# Designing a minibinder against a Methylococcaceae methyltransferase

The target is a methyltransferase from Methylococcaceae, possibly one domain of a larger protein. The site is a helical surface near its N terminus, together with neighboring strands, and the binder is a 71-residue miniprotein. Every structure and outcome here is computed, and nothing rests on measured binding.

Target sequence: MLHTDILVLLYHFAKHSKGAVLEIGSYLGGATVAMGYGIIDSAQSTPFVTIEPGGSYPHHPWLPTYDILTDLKSNLKKWQIDAYVSLESGNSRDEAVVNSVKQKFENKGIGLLCIDADGEINEDFTIYSHLLNPGAYLVVDDYFCGELKAVPTRNAIDALVDNKKIECLGIYGWGTWVGRVLSN

Starting binder: MELVRFFRLVGIILSAMEDPGDVDVEEAIDEAAEETGDKEDVEEHKEEIYEFIEDLVRFLKRLNKVIGKPQ

Computed backbone of the complex, before any changes:
Amino acid sequence: MLHTDILVLLYHFAKHSKGAVLEIGSYLGGATVAMGYGIIDSAQSTPFVTIEPGGSYPHHPWLPTYDILTDLKSNLKKWQIDAYVSLESGNSRDEAVVNSVKQKFENKGIGLLCIDADGEINEDFTIYSHLLNPGAYLVVDDYFCGELKAVPTRNAIDALVDNKKIECLGIYGWGTWVGRVLSN
Amino acid sequence: MELVRFFRLVGIILSAMEDPGDVDVEEAIDEAAEETGDKEDVEEHKEEIYEFIEDLVRFLKRLNKVIGKPQ
């Protein structure tokens, strides 16, 4: 669950995106809806793909679910953004998912990449980074949190900053990293 | 860097806006300028700041329209 400040930023970035929008890890679609409204209000035909492997999380303290994909699809329709986003049900690192994303983006690079930190951001970035347009916005959730999965994410992001591949623009909400791509 | 400074002002604006449904853009900009102590930065990025505040207001009105209106 994301802070409202992050949802506003995602709306803004999606509305003004200079390229396709990719979300890795939709969960129940909170960020997806914010970015979908941004695309609607842009009046542009911005490609938008959200990737979610599915599963369940029945003991989530705020957003419990027995079927992530079913609730996600229901939420996208409820908030009327289902016509503006393509849902890829699967793992972001599977070749079939990667190929589907590339096909849906056609010749467009990524203008906004939103990643839910699951400890495997290095692999996601390796796979998708060459699609990133220069100046693309990068939003990484759970950069500062107490979970062990956040340590690999912080290390990966910090190394990319040290190597001048991305720059930090700030940390917002409850520990969400926001930055941009410096090179293509 | 200029973009980093812009997003610092964005953070201040977000913190200052507690009731997004009744936003005074000029007051939000003035408050951000005073908290940074850097009125020249605010004036230099004035159009970008207005665009962001307009997006903030529009997005929060969308949320209130769906969530805050049970009827």

Mutations always refer to the binder, and each design is built on and compared with the best design so far.

## Helices 1 and 3

What happens with R5Q+F7Y in helix 1, combined with L60M+V66M in helix 3? Predicted affinity increases, and all four are kept. Y7 retains most of the phenylalanine's packing, and its hydroxyl allows a hydrogen bond to target Y137. M60 settles against target T4, which leucine only grazed, and M66 reaches target Y37 as well as W79. Position 5 makes no steady contact either way. No single mutation can take the credit.

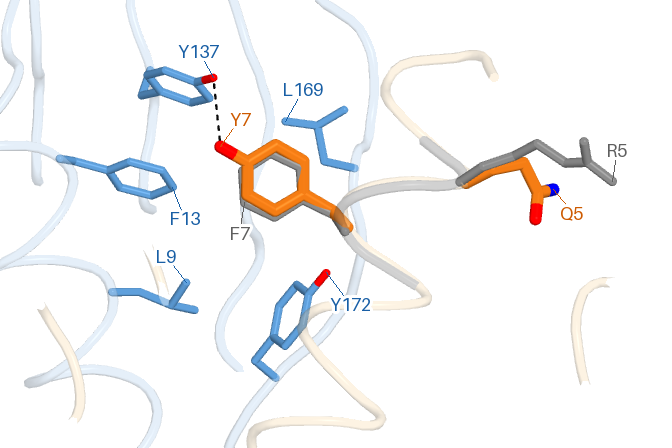
F7Y and R5Q near target F13, Y137, L169 and Y172, with old side chains gray, new ones orange and target residues blue. In every panel, a dashed line is a polar contact in that particular model; the discussion ignores those that don't recur across predictions.

How does D55Y+L56W, in the middle of helix 3, fare? It is predicted to impair binding severely, and the model cannot place the binder reliably. D55 had hydrogen bonds to target H12 and H16 and a salt bridge to K15, while L56 lay against target V8. Losing the charge and adding two large rings could both be responsible.

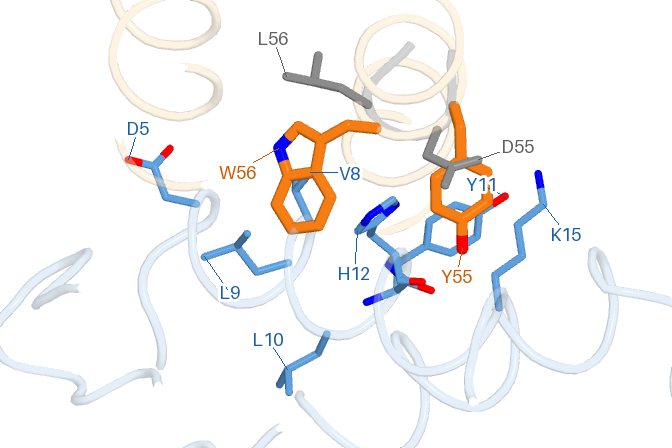
D55Y and L56W, laid onto the earlier pose, near target V8, H12 and K15.

What about two new acids, L3E in helix 1 and R58D in helix 3? Predicted affinity hardly changes, so neither is kept. E3 trades packing on target L169 for a hydrogen bond to Y137 and a salt bridge to R180. D58 removes a positive charge near target K15, but binder D55 stops packing against that lysine. Gains and losses may cancel.

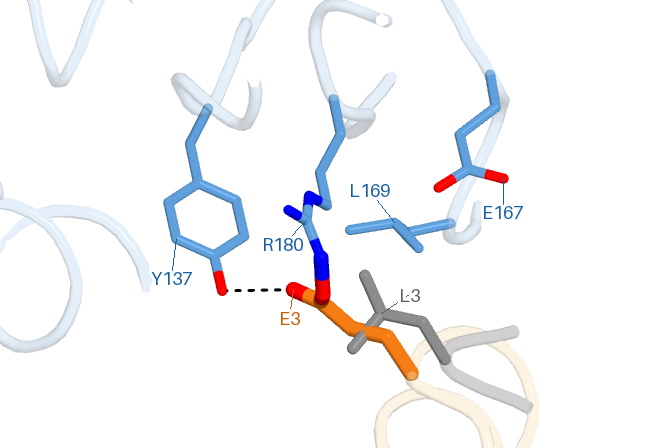
L3E near target Y137, L169 and R180.

Where does L14I+F52A, one mutation in each of these helices, lead? The design is far less likely to bind, by the model, and its placement is uncertain. L14 touched target D5 and V8, and F52 covered target V8, L9 and H12. Alanine cannot fill a ring's space, the likelier problem, though isoleucine's branching may also matter.

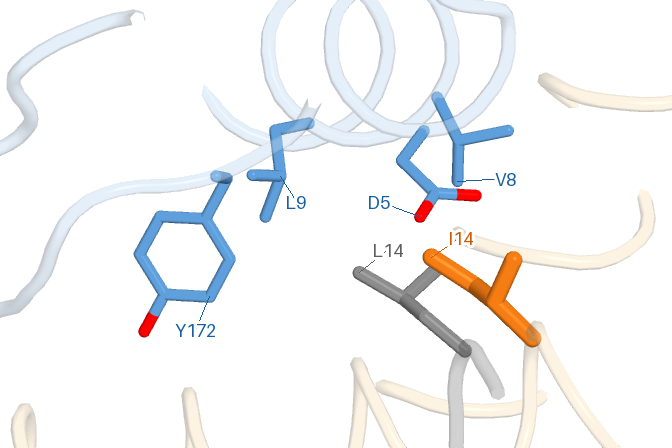
L14I, laid onto the earlier pose, near target D5, V8 and L9.

And E51R+F52V, side by side in helix 3? Predicted affinity decreases, again without a dependable pose. Valine is hydrophobic but probably too short to replace F52, while E51R reverses the charge beside target H16. Their effects cannot be separated.

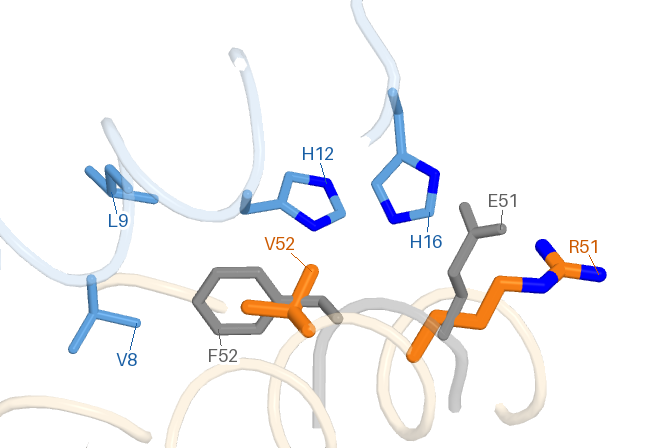
F52V and E51R near target V8, L9, H12 and H16.

What does E2N+R8F do, in the N-terminal loop and helix 1? It is expected to enhance affinity, and both mutations carry forward. E2 had no steady partner, whereas N2 packs against target L169 and hydrogen-bonds to its backbone. R8 merely brushed target Y172, but F8 lies against D5, L9 and Y172, a largely nonpolar patch suited to a ring.

The segment also appears to shift. Binder V4 gains target L9 and Y172, and binder Q5 forms a backbone hydrogen bond with Y172. Meanwhile, binder L3 leaves target L169 and R180, and binder Y7 leaves target F13.

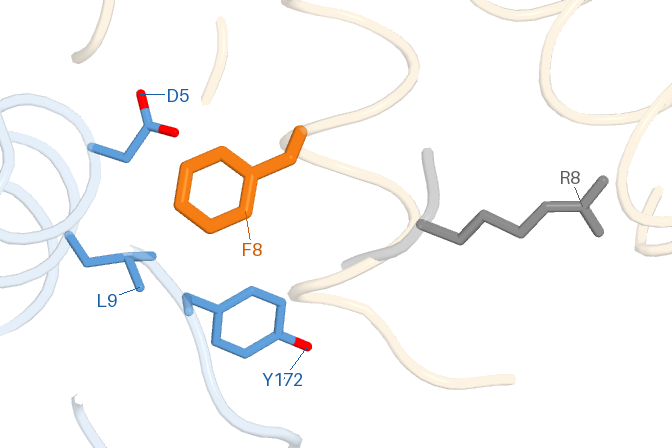
R8F near target D5, L9 and Y172, with the old binder laid onto the new pose.

## The charged residues of helix 3

How is E51L+D55E received? Predicted affinity falls sharply, and no trustworthy pose emerges. Position 51 loses its charge beside target H16. Position 55 stays acidic, but glutamate's extra carbon may carry the carboxylate out of register with target H12, K15 and H16.

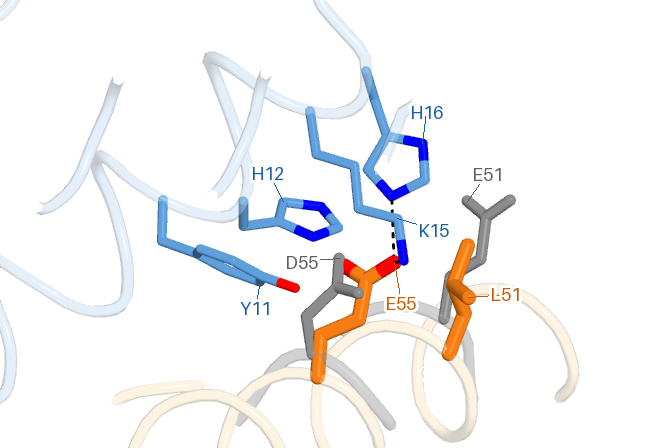
D55E and E51L near target H12, K15 and H16.

What follows from R62E alone? This mutation is expected to reduce affinity greatly, leaving the binder's position in doubt. R62 lay along target Y37 and formed a salt bridge with D41. Glutamate would face that aspartate with a like charge, so repulsion probably replaces attraction.

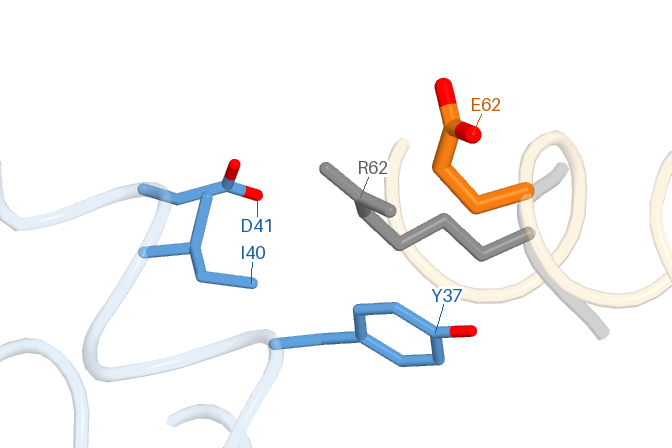
R62E near target Y37, I40 and D41.

What is the effect of E51S+R58F? The pair is predicted to impair binding badly, even though S51 hydrogen-bonds to target H16. In the best design so far, R58 also forms a salt bridge with target D41, whereas F58 only skims D41 and Y11. Losing that bridge may be costly, although serine could share the blame.

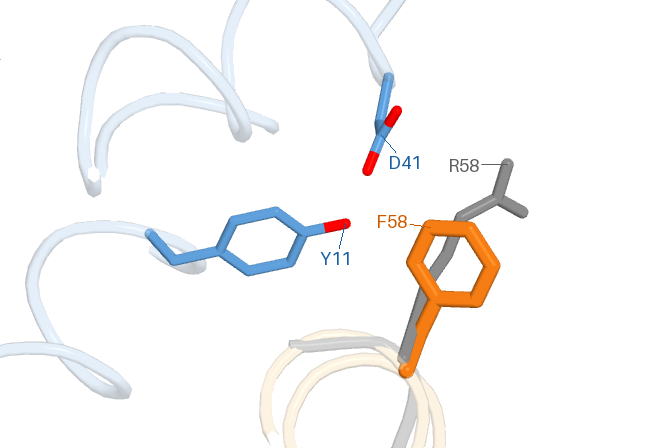
R58F near target Y11 and D41.

## The N-terminal loop and helix 1

What happens when N2G removes a single loop side chain? Predicted affinity decreases steeply. Glycine keeps neither the packing on target L169 nor the hydrogen bond to its backbone. With nothing else mutated, this suggests that asparagine helps secure the binder's N terminus.

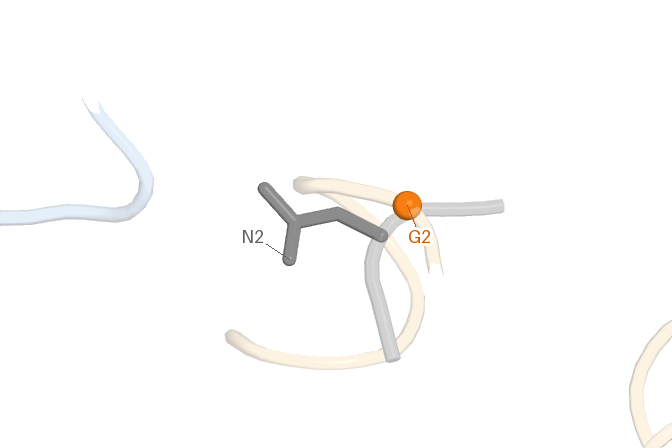
N2G, with the old binder laid onto the new pose and no target residue close enough to draw.

How about V4Y in helix 1 with R58K in helix 3? By the model, binding becomes much less likely. V4 fitted among target L9, L169 and Y172, but the larger tyrosine retains only L169. Binder N2 loses its packing and binder Q5 its backbone hydrogen bond, as though the ring displaces the segment. K58 stays positive, yet sits near target K15 instead of pairing with D41.

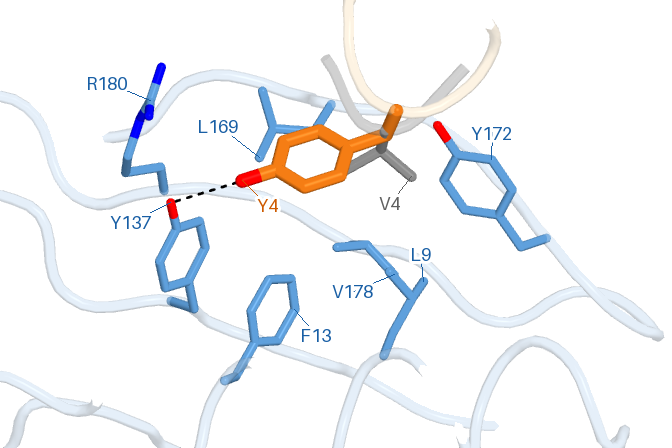
V4Y near target L9, L169 and Y172.

What comes of N2F in the loop plus F52S in helix 3? A large loss of affinity is predicted, with no reliable placement. Phenylalanine lacks the amide that presumably links N2 to the backbone of target L169, and small, polar serine is a poor substitute for the ring against target V8 and H12.

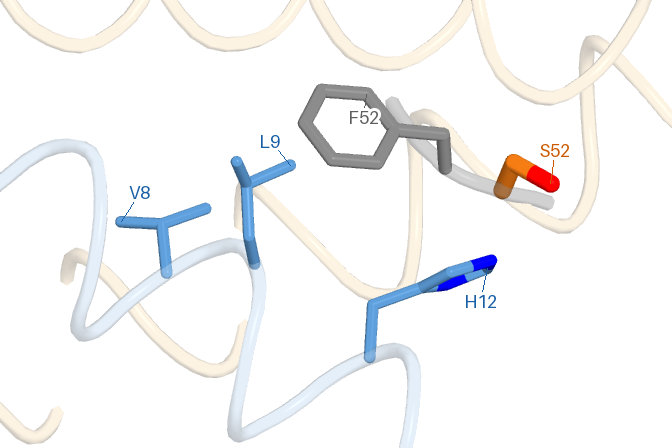
F52S near target V8, L9 and H12.

How does the N terminus respond to N2I+V4S? These mutations are expected to reduce affinity considerably. I2 finds no lasting contact, and S4 only grazes target L169 and Y172. Binder Q5 loses its backbone hydrogen bond, and binder F8 leaves target D5 and L9. New packing by binder L3 and Y7 apparently cannot compensate.

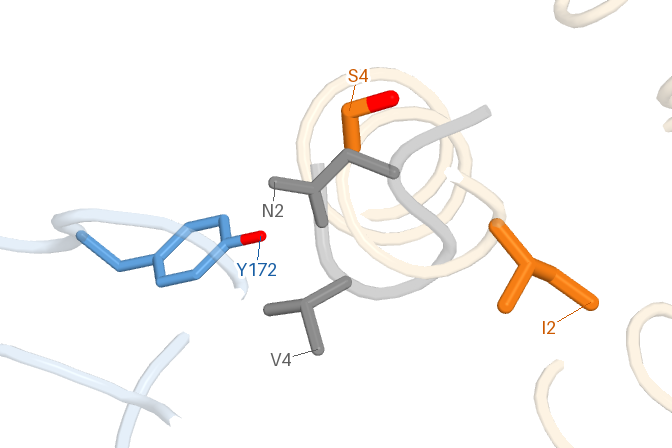
V4S and N2I near target Y172, with the old binder laid onto the new pose.

And N2H+F8L, in the same region? Predicted affinity decreases. L8 keeps the ring's partners, target D5, L9 and Y172, while H2 loses hold of target L169. The contacts therefore point to position 2, though leucine is not tested alone.

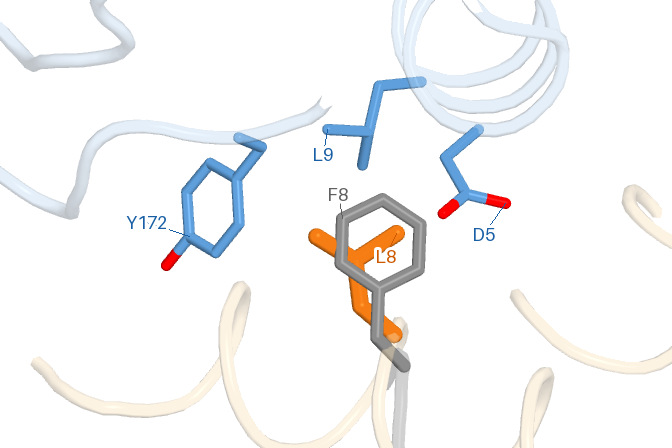
F8L near target D5, L9 and Y172.

What does G11I do, further along helix 1? It is predicted to improve binding and joins the best design so far. Glycine had no steady contact, but isoleucine packs against target D5. Binder F8 gains target I6, while binder V4 loses L9. The side chain probably fills a gap, and replacing glycine may also steady the helix.

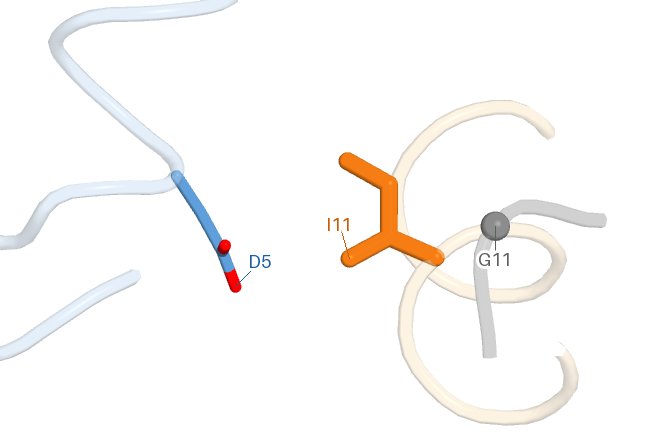
G11I near target D5.

## Along helices 1 and 3

What results from E51L+L63F in helix 3? The model rates binding about equally likely, and the pair is set aside. L51 rests on target H16 as glutamate did, and F63 packs on target T4, which leucine scarcely reached. Since leucine is tolerated at 51 here, D55E becomes the stronger suspect in the earlier E51L+D55E design.

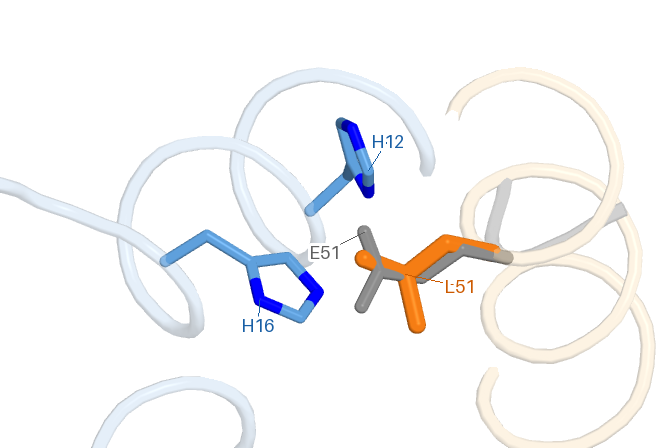
E51L near target H12 and H16.

How does F8M+P20L, both in helix 1, compare? Predicted affinity increases, so both are retained. M8 keeps target D5, L9 and Y172 but gives up I6, showing that this patch need not have a ring. Binder V4 regains target L9, and binder M66 adds target V33. Position 20 has no steady contact before or after, so any benefit there is presumably indirect, perhaps from removing a helical proline.

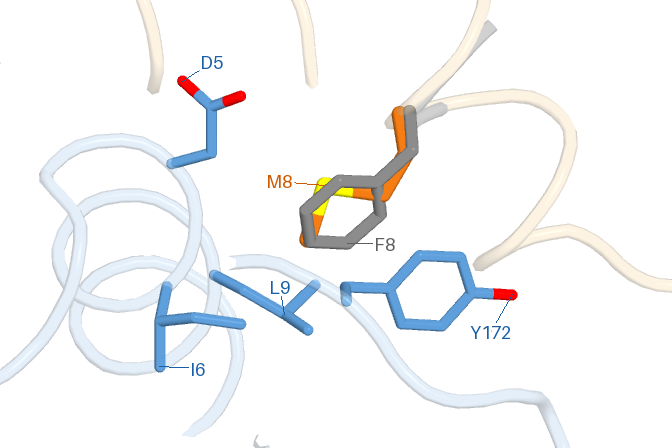
F8M near target D5, I6, L9 and Y172.

What about I67L, toward the end of helix 3? Predicted affinity is essentially unchanged, and isoleucine stays. Neither side chain makes lasting contact with the target, consistent with a neutral swap.

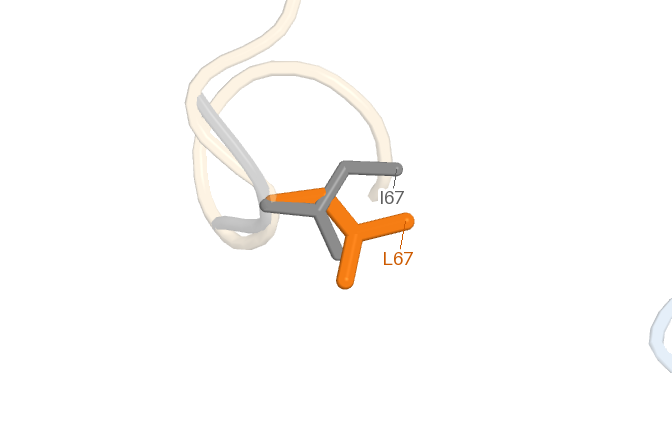
I67L, with no target residue close enough to draw.

## What this target wants

The best design overall carries E2N+R5Q+F7Y+R8M+G11I+P20L+L60M+V66M. Its predicted binding is far better than that of the start, and its interface is modelled with confidence.

Final binder: MNLVQFYMLVIIILSAMEDLGDVDVEEAIDEAAEETGDKEDVEEHKEEIYEFIEDLVRFMKRLNKMIGKPQ

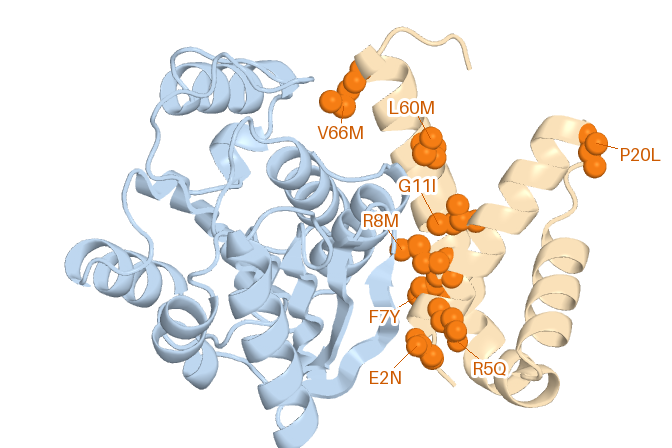
The whole final complex, with the target pale blue, the binder pale orange and side chains that differ from the start as orange spheres.

At the binder's N terminus, the predictions favor asparagine at 2, bonded to the backbone of target L169, and compact valine at 4, nestled among target L9, F13, L169, Y172 and V178. Binder Q5 adds a backbone hydrogen bond to target Y172. Position 8 suits methionine or phenylalanine, and position 11 suits isoleucine against target D5.

Along helix 3, the favored design keeps a hydrophobic face: F52, L56 and F59 around target V8, M60 on target T4, and M66 on target V33, Y37 and W79. Beside it, the predictions favor aspartate at 55 for target H12, K15 and H16, and arginine at 62 for target D41. Binder R58 is more ambiguous, pairing with D41 in some models but lying near K15 in the final one.

The clearest changes to avoid are glycine at 2 and an acid at 62, each tested alone. Paired mutations also argue against other replacements of N2, resizing V4, shrinking F52, or altering D55, even to another acid.